The target is an AlpA family phage regulatory protein from Chromatiaceae, or a domain of it: MHTPATPRRYLRERALAEHLSVHRSTLRRWVARGLMPAPIRLGLRTVVWDAEEIEHWQAARAAAPRGQPE

The starting binder is a 122-residue nanobody: QVQLQESGGGLVQAGGSLRLSCAVSGSIFSILDMDWYRQAPGKQRELVASLDDDGNTGYADSVKGRFTITRDNAKNTVYLQMNSLKPEDTAVYYCHAVVDELLDREYVYAYWGQGTQVTVSS

Folding the sequences together gives this model.
Amino acid sequence: MHTPATPRRYLRERALAEHLSVHRSTLRRWVARGLMPAPIRLGLRTVVWDAEEIEHWQAARAAAPRGQPE
Amino acid sequence: QVQLQESGGGLVQAGGSLRLSCAVSGSIFSILDMDWYRQAPGKQRELVASLDDDGNTGYADSVKGRFTITRDNAKNTVYLQMNSLKPEDTAVYYCHAVVDELLDREYVYAYWGQGTQVTVSS
């Protein structure tokens, strides 16, 4: 186990939808279609996304040719 | 900033009981999930028990009926009562918490304790 200087940050579904400026239904559709990073299960019931993984994914989308997933 | 401290581990004979504690301290707004994991030598760390902020619990099949996770919200402490211990339960037990911190509530953060050894002799 690694103990970084900054603790690992996660986003729950509501916060992620706000972070990406999309409705939660769009977020769920993207997850179901494999168009974004997969969620992580913490414990048995907490489903989150790694914030740095999301930021890297967003940066890659911003650098890509025109055309965004829907 | 948030720290987890496990205690209560030790050596116990098969069939015995132990109670592990994990105290969470620091600048906490709320604790969303508190879990116990364990890791035996040469094996992957596995989830043993989980308790969320609604009081829902979950257990690995290998410990159901023998282990009970509880929480004292006033003390920010989670407990693992381990009964009917078996040699196969020998491992380092780690506390894990998912928290909202007082000054940054957009994100949740995950912290690990340093672990406490449980050894069950036959």

Residues are numbered sequentially along each chain, without an antibody scheme. All structures and outcomes here are computed, and none has been tested experimentally.

The site centers on two stretches of the target. One is the arginine-rich loop from P7 to R12, near helix residues A15, H19 and A51. The other is the G43-L44-R45 loop, flanked by strand residues L42 and T46.

The binder's CDR3 runs along the first stretch, where V108 and A110 form backbone hydrogen bonds with target Y10 and R8, and Y107, Y109 and Y111 add side-chain contacts. At the second, binder D33 and Y37 hydrogen-bond to target T46 and G43, while binder L47 and S50 rest against target L44. Each design edits the parent, the best sequence so far, and is compared with it.

## Design 1: S50D and V108H

This pair is predicted to impair binding. In the parent, CDR2's S50 touches target L44, and CDR3's V108 lies against target Y10. The edited binder cannot be placed reliably, so its contacts are unknown. A charge beside leucine and a bulkier, polar ring beside tyrosine could each be costly. The starting sequence remains the parent.

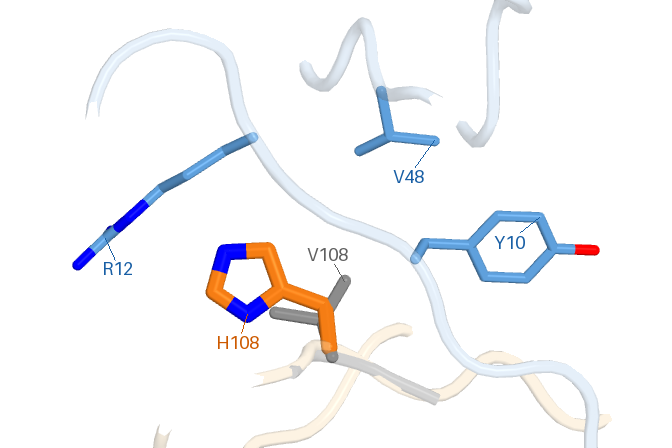
V108H near target Y10, R12 and V48, with the old side chain gray, the new one orange and target residues blue. Dashes in these pictures mark polar contacts in a single prediction; some don't hold up in repeat predictions, and the text doesn't count them.

## Design 2: G58D and Y109D

With G58D and Y109D, the nanobody is predicted to bind worse. G58 in CDR2 only grazes target L44, while Y109 in CDR3 covers target P7 and R9. Aspartate might seem a natural partner for this basic loop, but no dependable arrangement emerges. Charge beside L44 or P7 may be the problem, and both edits are dropped.

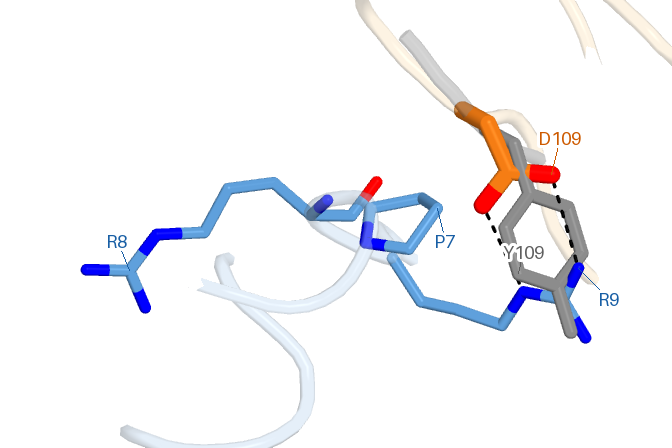
Y109D beside target P7, R8 and R9.

## Design 3: T57V and Y111D

These edits are predicted to destabilize the complex. CDR2's T57 has no lasting contact with the target, whereas CDR3's Y111 leans on target P7. The new binding geometry is uncertain. Aspartate is a poor match for proline's nonpolar ring, though an indirect effect of T57V is also possible. The parent stands.

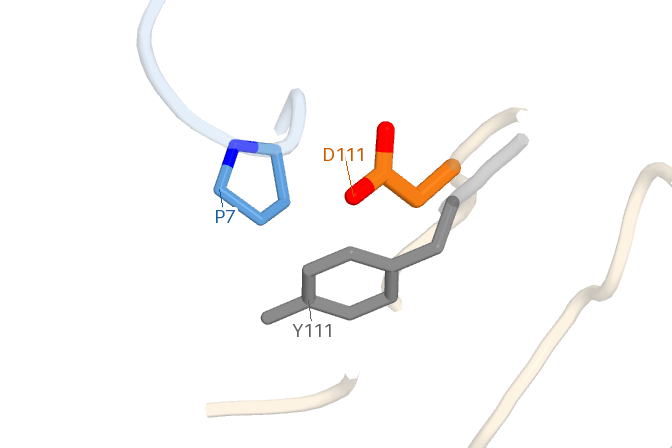
Y111D next to target P7.

## Design 4: D35E and Y109W

Together, D35E and Y109W are predicted to diminish binding. Both keep their chemical class but grow, one in CDR1 at the fringe of target G43 and the other against target P7 and R9. The model no longer settles on a position for the binder, perhaps because one of these spots lacks room. Neither edit is kept.

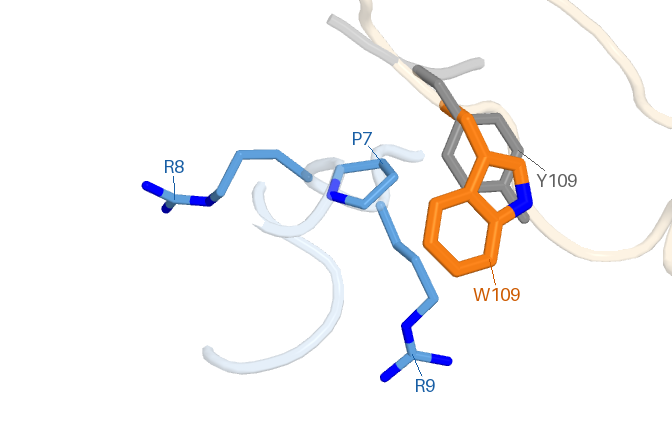
Y109W with target P7, R8 and R9.

## Design 5: N56R and Y109T

Predicted binding is essentially unchanged by this pair. In CDR2, R56 keeps asparagine's contact with target R45 but brings two positive charges together. T109 still touches target P7 and gives up R9.

CDR3 contacts shift as well. Binder Y107 leaves target R9 and A51, binder E106 gains backbone hydrogen bonds with target R12 and R14, and binder R105 approaches the like charge of target R12. Gains and losses may cancel, and the parent is retained.

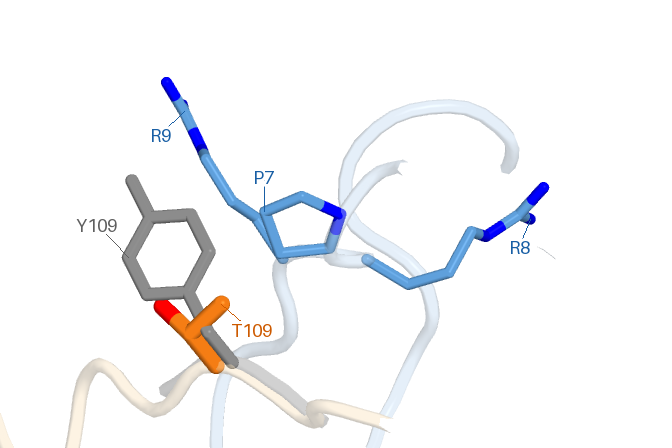
Y109T alongside target P7, R8 and R9.

## Design 6: G58W and Y59Q

The complex is predicted to be destabilized by these neighboring CDR2 edits. Both original residues only brush target L44, and no trustworthy pose is found afterward. Such light contacts explain little, although replacing glycine with the largest side chain could crowd the loop. The edits are discarded.

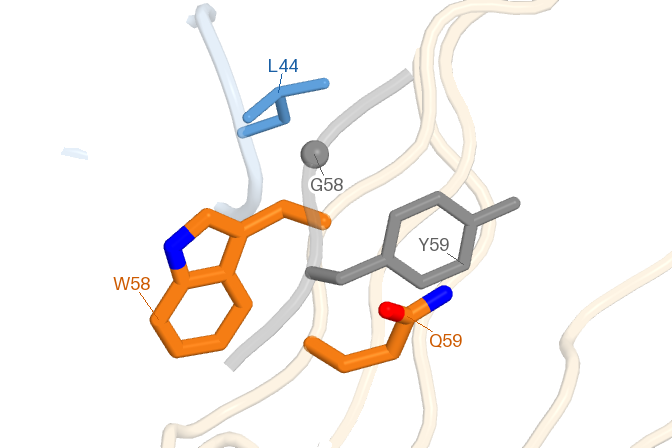
G58W and Y59Q near target L44.

## Design 7: D33N and A110M

This combination is predicted to improve binding. A110 in CDR3 touched target Y10 and made a backbone hydrogen bond with target R8. M110 loses that bond but spans both Y10 and target L42. In CDR1, N33 only skims target G43 and T46, where D33 had a hydrogen bond to T46.

Binder V98 and Y111 also lose their contacts with target L42 and P7. Methionine's longer nonpolar reach is a plausible source of the gain, but the two edits are not tested separately. Both enter the new parent.

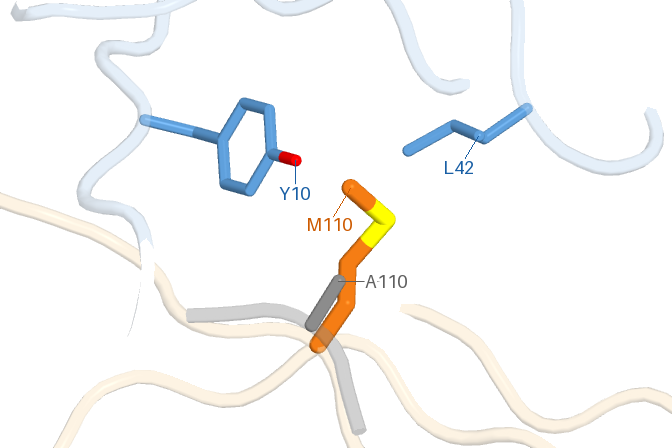
A110M beside target Y10 and L42.

## Design 8: E106D and M110A

Shortening these two CDR3 side chains is predicted to diminish binding. In the parent, E106 hydrogen-bonds to target H19, and M110 bridges target Y10 and L42. The new pose is unreliable, but aspartate may fall short of H19 and alanine of L42. The parent keeps the longer residues.

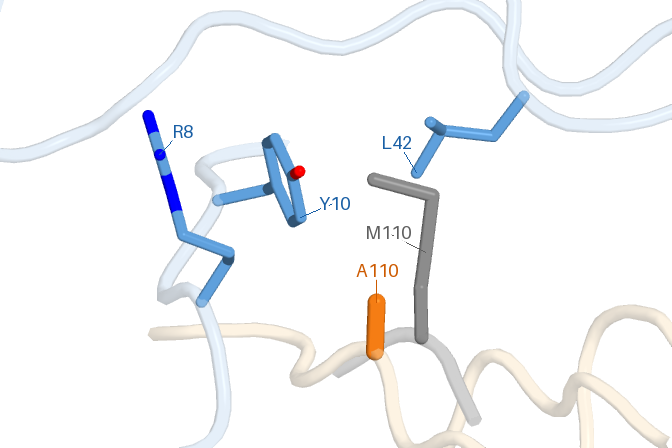
M110A with target R8, Y10 and L42.

## Design 9: D54E and Y109W

This design is predicted to bind far worse. CDR2's D54 forms a salt bridge with target R45, and Y109 lies along target P7, R8 and R9. No convincing complex is modelled after the edits. Tryptophan at 109 has now appeared in two setbacks, which casts suspicion on its bulk, though a longer acid at 54 could also misalign the salt bridge. Neither is adopted.

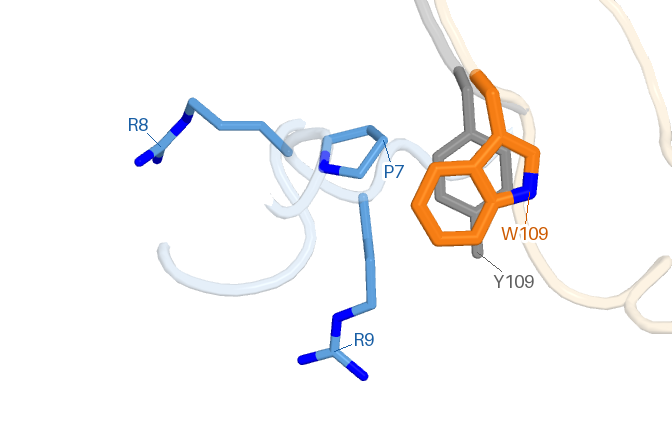
Y109W against target P7, R8 and R9.

## Design 10: V108E

On its own, V108E is predicted to impair binding severely. The parent's valine nestles against target Y10 and R12 while its backbone pairs with Y10. Glutamate leaves the binder without a well-defined pose, despite the nearby arginine. The likely lesson is that this spot needs a compact nonpolar group more than a complementary charge. V108 stays.

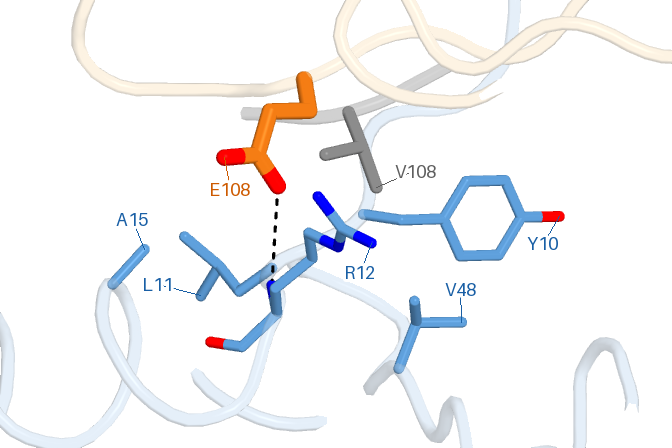
V108E among target Y10, L11, R12, A15 and V48.

## Design 11: N33G and N56T

Weaker binding is predicted for N33G with N56T. Both asparagines make only glancing contact, N33 with target G43 and T46, and N56 with target L44 and R45. With the new geometry unresolved, the contacts offer little explanation, although glycine leaves no side chain to reach T46. The parent is unchanged.

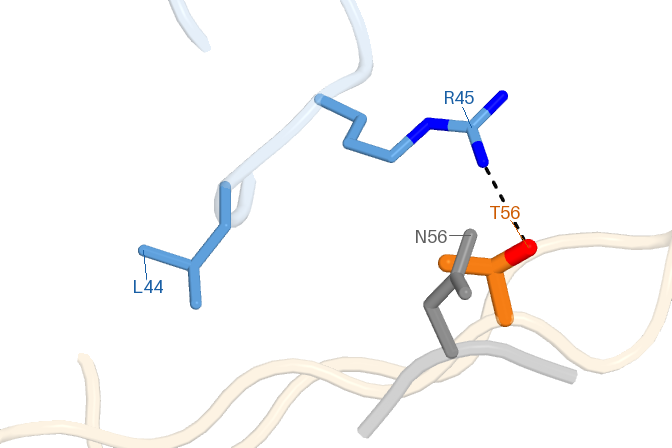
N56T near target L44 and R45.

## Design 12: M110E

This single edit is predicted to stabilize the complex. E110 gives up methionine's contact with target L42, but stays against target Y10 and adds a hydrogen bond to it. Binder V98 regains L42, and binder Y111 regains target P7.

Glutamate appears to suit the position because its carbon stem can lie along the tyrosine while its tip accepts a hydrogen bond. The edit joins N33 in the new parent.

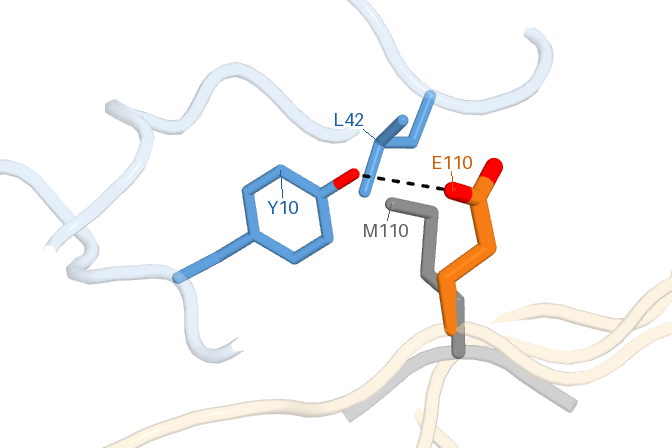
M110E next to target Y10 and L42.

## Design 13: Y109W and E110Y

These adjacent edits are predicted to destabilize the complex greatly. They replace the tyrosine covering target P7 and R9 and the glutamate bonded to target Y10, and the binder's placement becomes uncertain. Two enlarged side chains may overcrowd this stretch of CDR3. Y109W again accompanies a loss, but always with a second edit, so the blame cannot be assigned. The parent is kept.

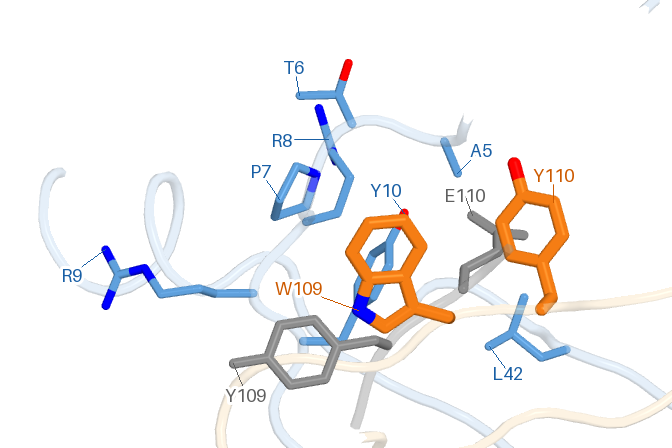
Y109W and E110Y along target residues A5 to Y10, with L42 nearby.

## Design 14: N33E and D52L

The pair is predicted to boost binding substantially. In this parent, N33 has a hydrogen bond to target T46. E33 keeps it, lies against target G43 and L44, and hydrogen-bonds to the backbone of L44, R45 and T46. A carboxylate is well suited to a loop's backbone NH groups, and glutamate's length probably brings it within reach.

In CDR2, L52 trades aspartate's salt bridge with target R45 for nonpolar contact with both L44 and R45. Binder H96 and V98 gain contacts with target L42 and T46, while binder N56 and Y111 lose theirs with R45 and P7. Either edit could drive the gain, and both pass into the new parent.

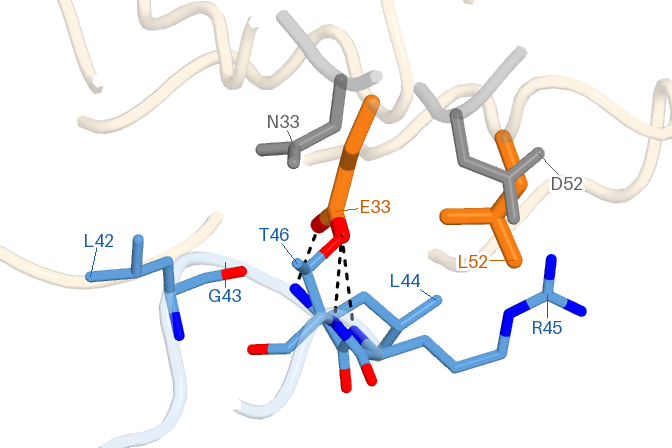
N33E and D52L around target L42, G43, L44, R45 and T46.

## Design 15: E106T and V108G

A sharp fall in binding is predicted for E106T with V108G. Position 106 is only loosely engaged in this parent, and threonine loses just a faint contact with target H19. G108 preserves the backbone hydrogen bond with target Y10 but loses valine's contacts with Y10 and R12. Binder H96 also leaves target L42. As in design 10, the valine side chain seems important, and the parent is retained.

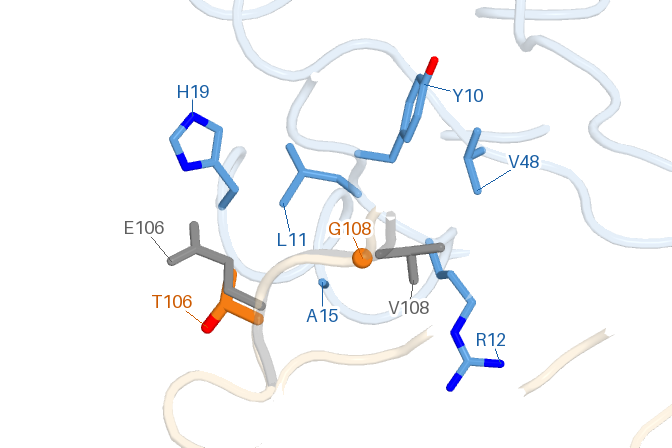
V108G and E106T near target Y10, L11, R12, A15, H19 and V48.

## Design 16: L52D and G58R

These CDR2 edits are predicted to impair binding. D52 restores its salt bridge with target R45 but loses leucine's contact with target L44. R58 reaches L44, at the price of a positive charge near R45.

Binder E33 gains contact with R45, but binder D54 loses its salt bridge there, binder H96 leaves target L42, and binder E110 loses its hydrogen bond to target Y10. The restored charge pair apparently cannot cover these costs, so neither edit is carried forward.

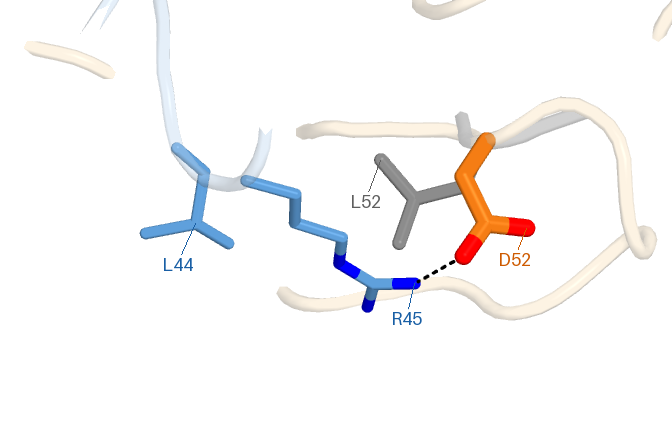
L52D beside target L44 and R45.

## Design 17: L52Q and V108F

With these edits, the binder is predicted to bind much worse. Q52 touches target R45 but no longer L44. F108 keeps the backbone bond with target Y10 and the contact with R12, yet loses the side-chain fit against Y10.

Binder L32, V98 and Y109 lose contacts with target R12, T46 and R8, respectively, while binder Y111 regains target P7. A polar residue at 52 and an oversized one at 108 may both contribute. The parent stands.

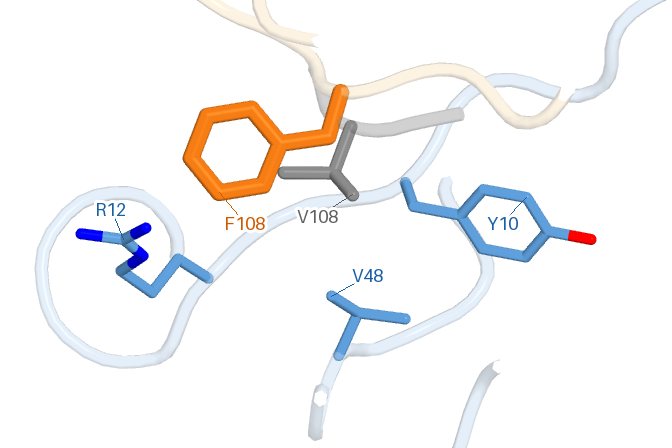
V108F with target Y10, R12 and V48.

## The resulting binder

Design 14 is the best overall: QVQLQESGGGLVQAGGSLRLSCAVSGSIFSILEMDWYRQAPGKQRELVASLLDDGNTGYADSVKGRFTITRDNAKNTVYLQMNSLKPEDTAVYYCHAVVDELLDREYVYEYWGQGTQVTVSS

It differs from the start by D33E, D52L and A110E. Its interface is modelled with confidence, and it is predicted to bind far better than the starting nanobody.

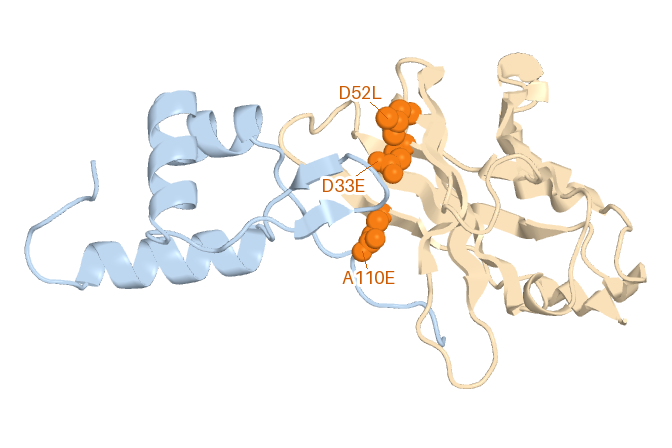
The whole final complex, with the target pale blue, the binder pale orange and the side chains that differ from the start as orange spheres.

## What this target wants

At the target's L42 to T46 stretch, the predictions favor glutamate at binder position 33 to engage the loop backbone and T46, together with leucine at 52 to cover L44 and R45. Binder Y37 hydrogen-bonds to the backbone of target G43, binder L47 and S50 flank L44, and binder H96 and V98 meet L42. Binder D53 and D54 supply salt bridges to R45.

At the target's P7 to R12 loop, they favor valine at binder position 108 and glutamate at 110, both against Y10. Binder Y107 and Y109 line this loop, although threonine at 109 is tolerated alongside N56R. Binder L32 and D100 meet target R12 through nonpolar contact and a salt bridge.

The clearest edit to avoid is V108E, and every other replacement of that valine also accompanies a predicted loss. Tryptophan at 109, any replacement of G58, and a polar residue in place of L52 look unfavorable too, though each is tested only in pairs. Despite the target's many arginines, the predictions favor added acids only where they make specific hydrogen bonds, with nonpolar contact preserved at L44 and Y10.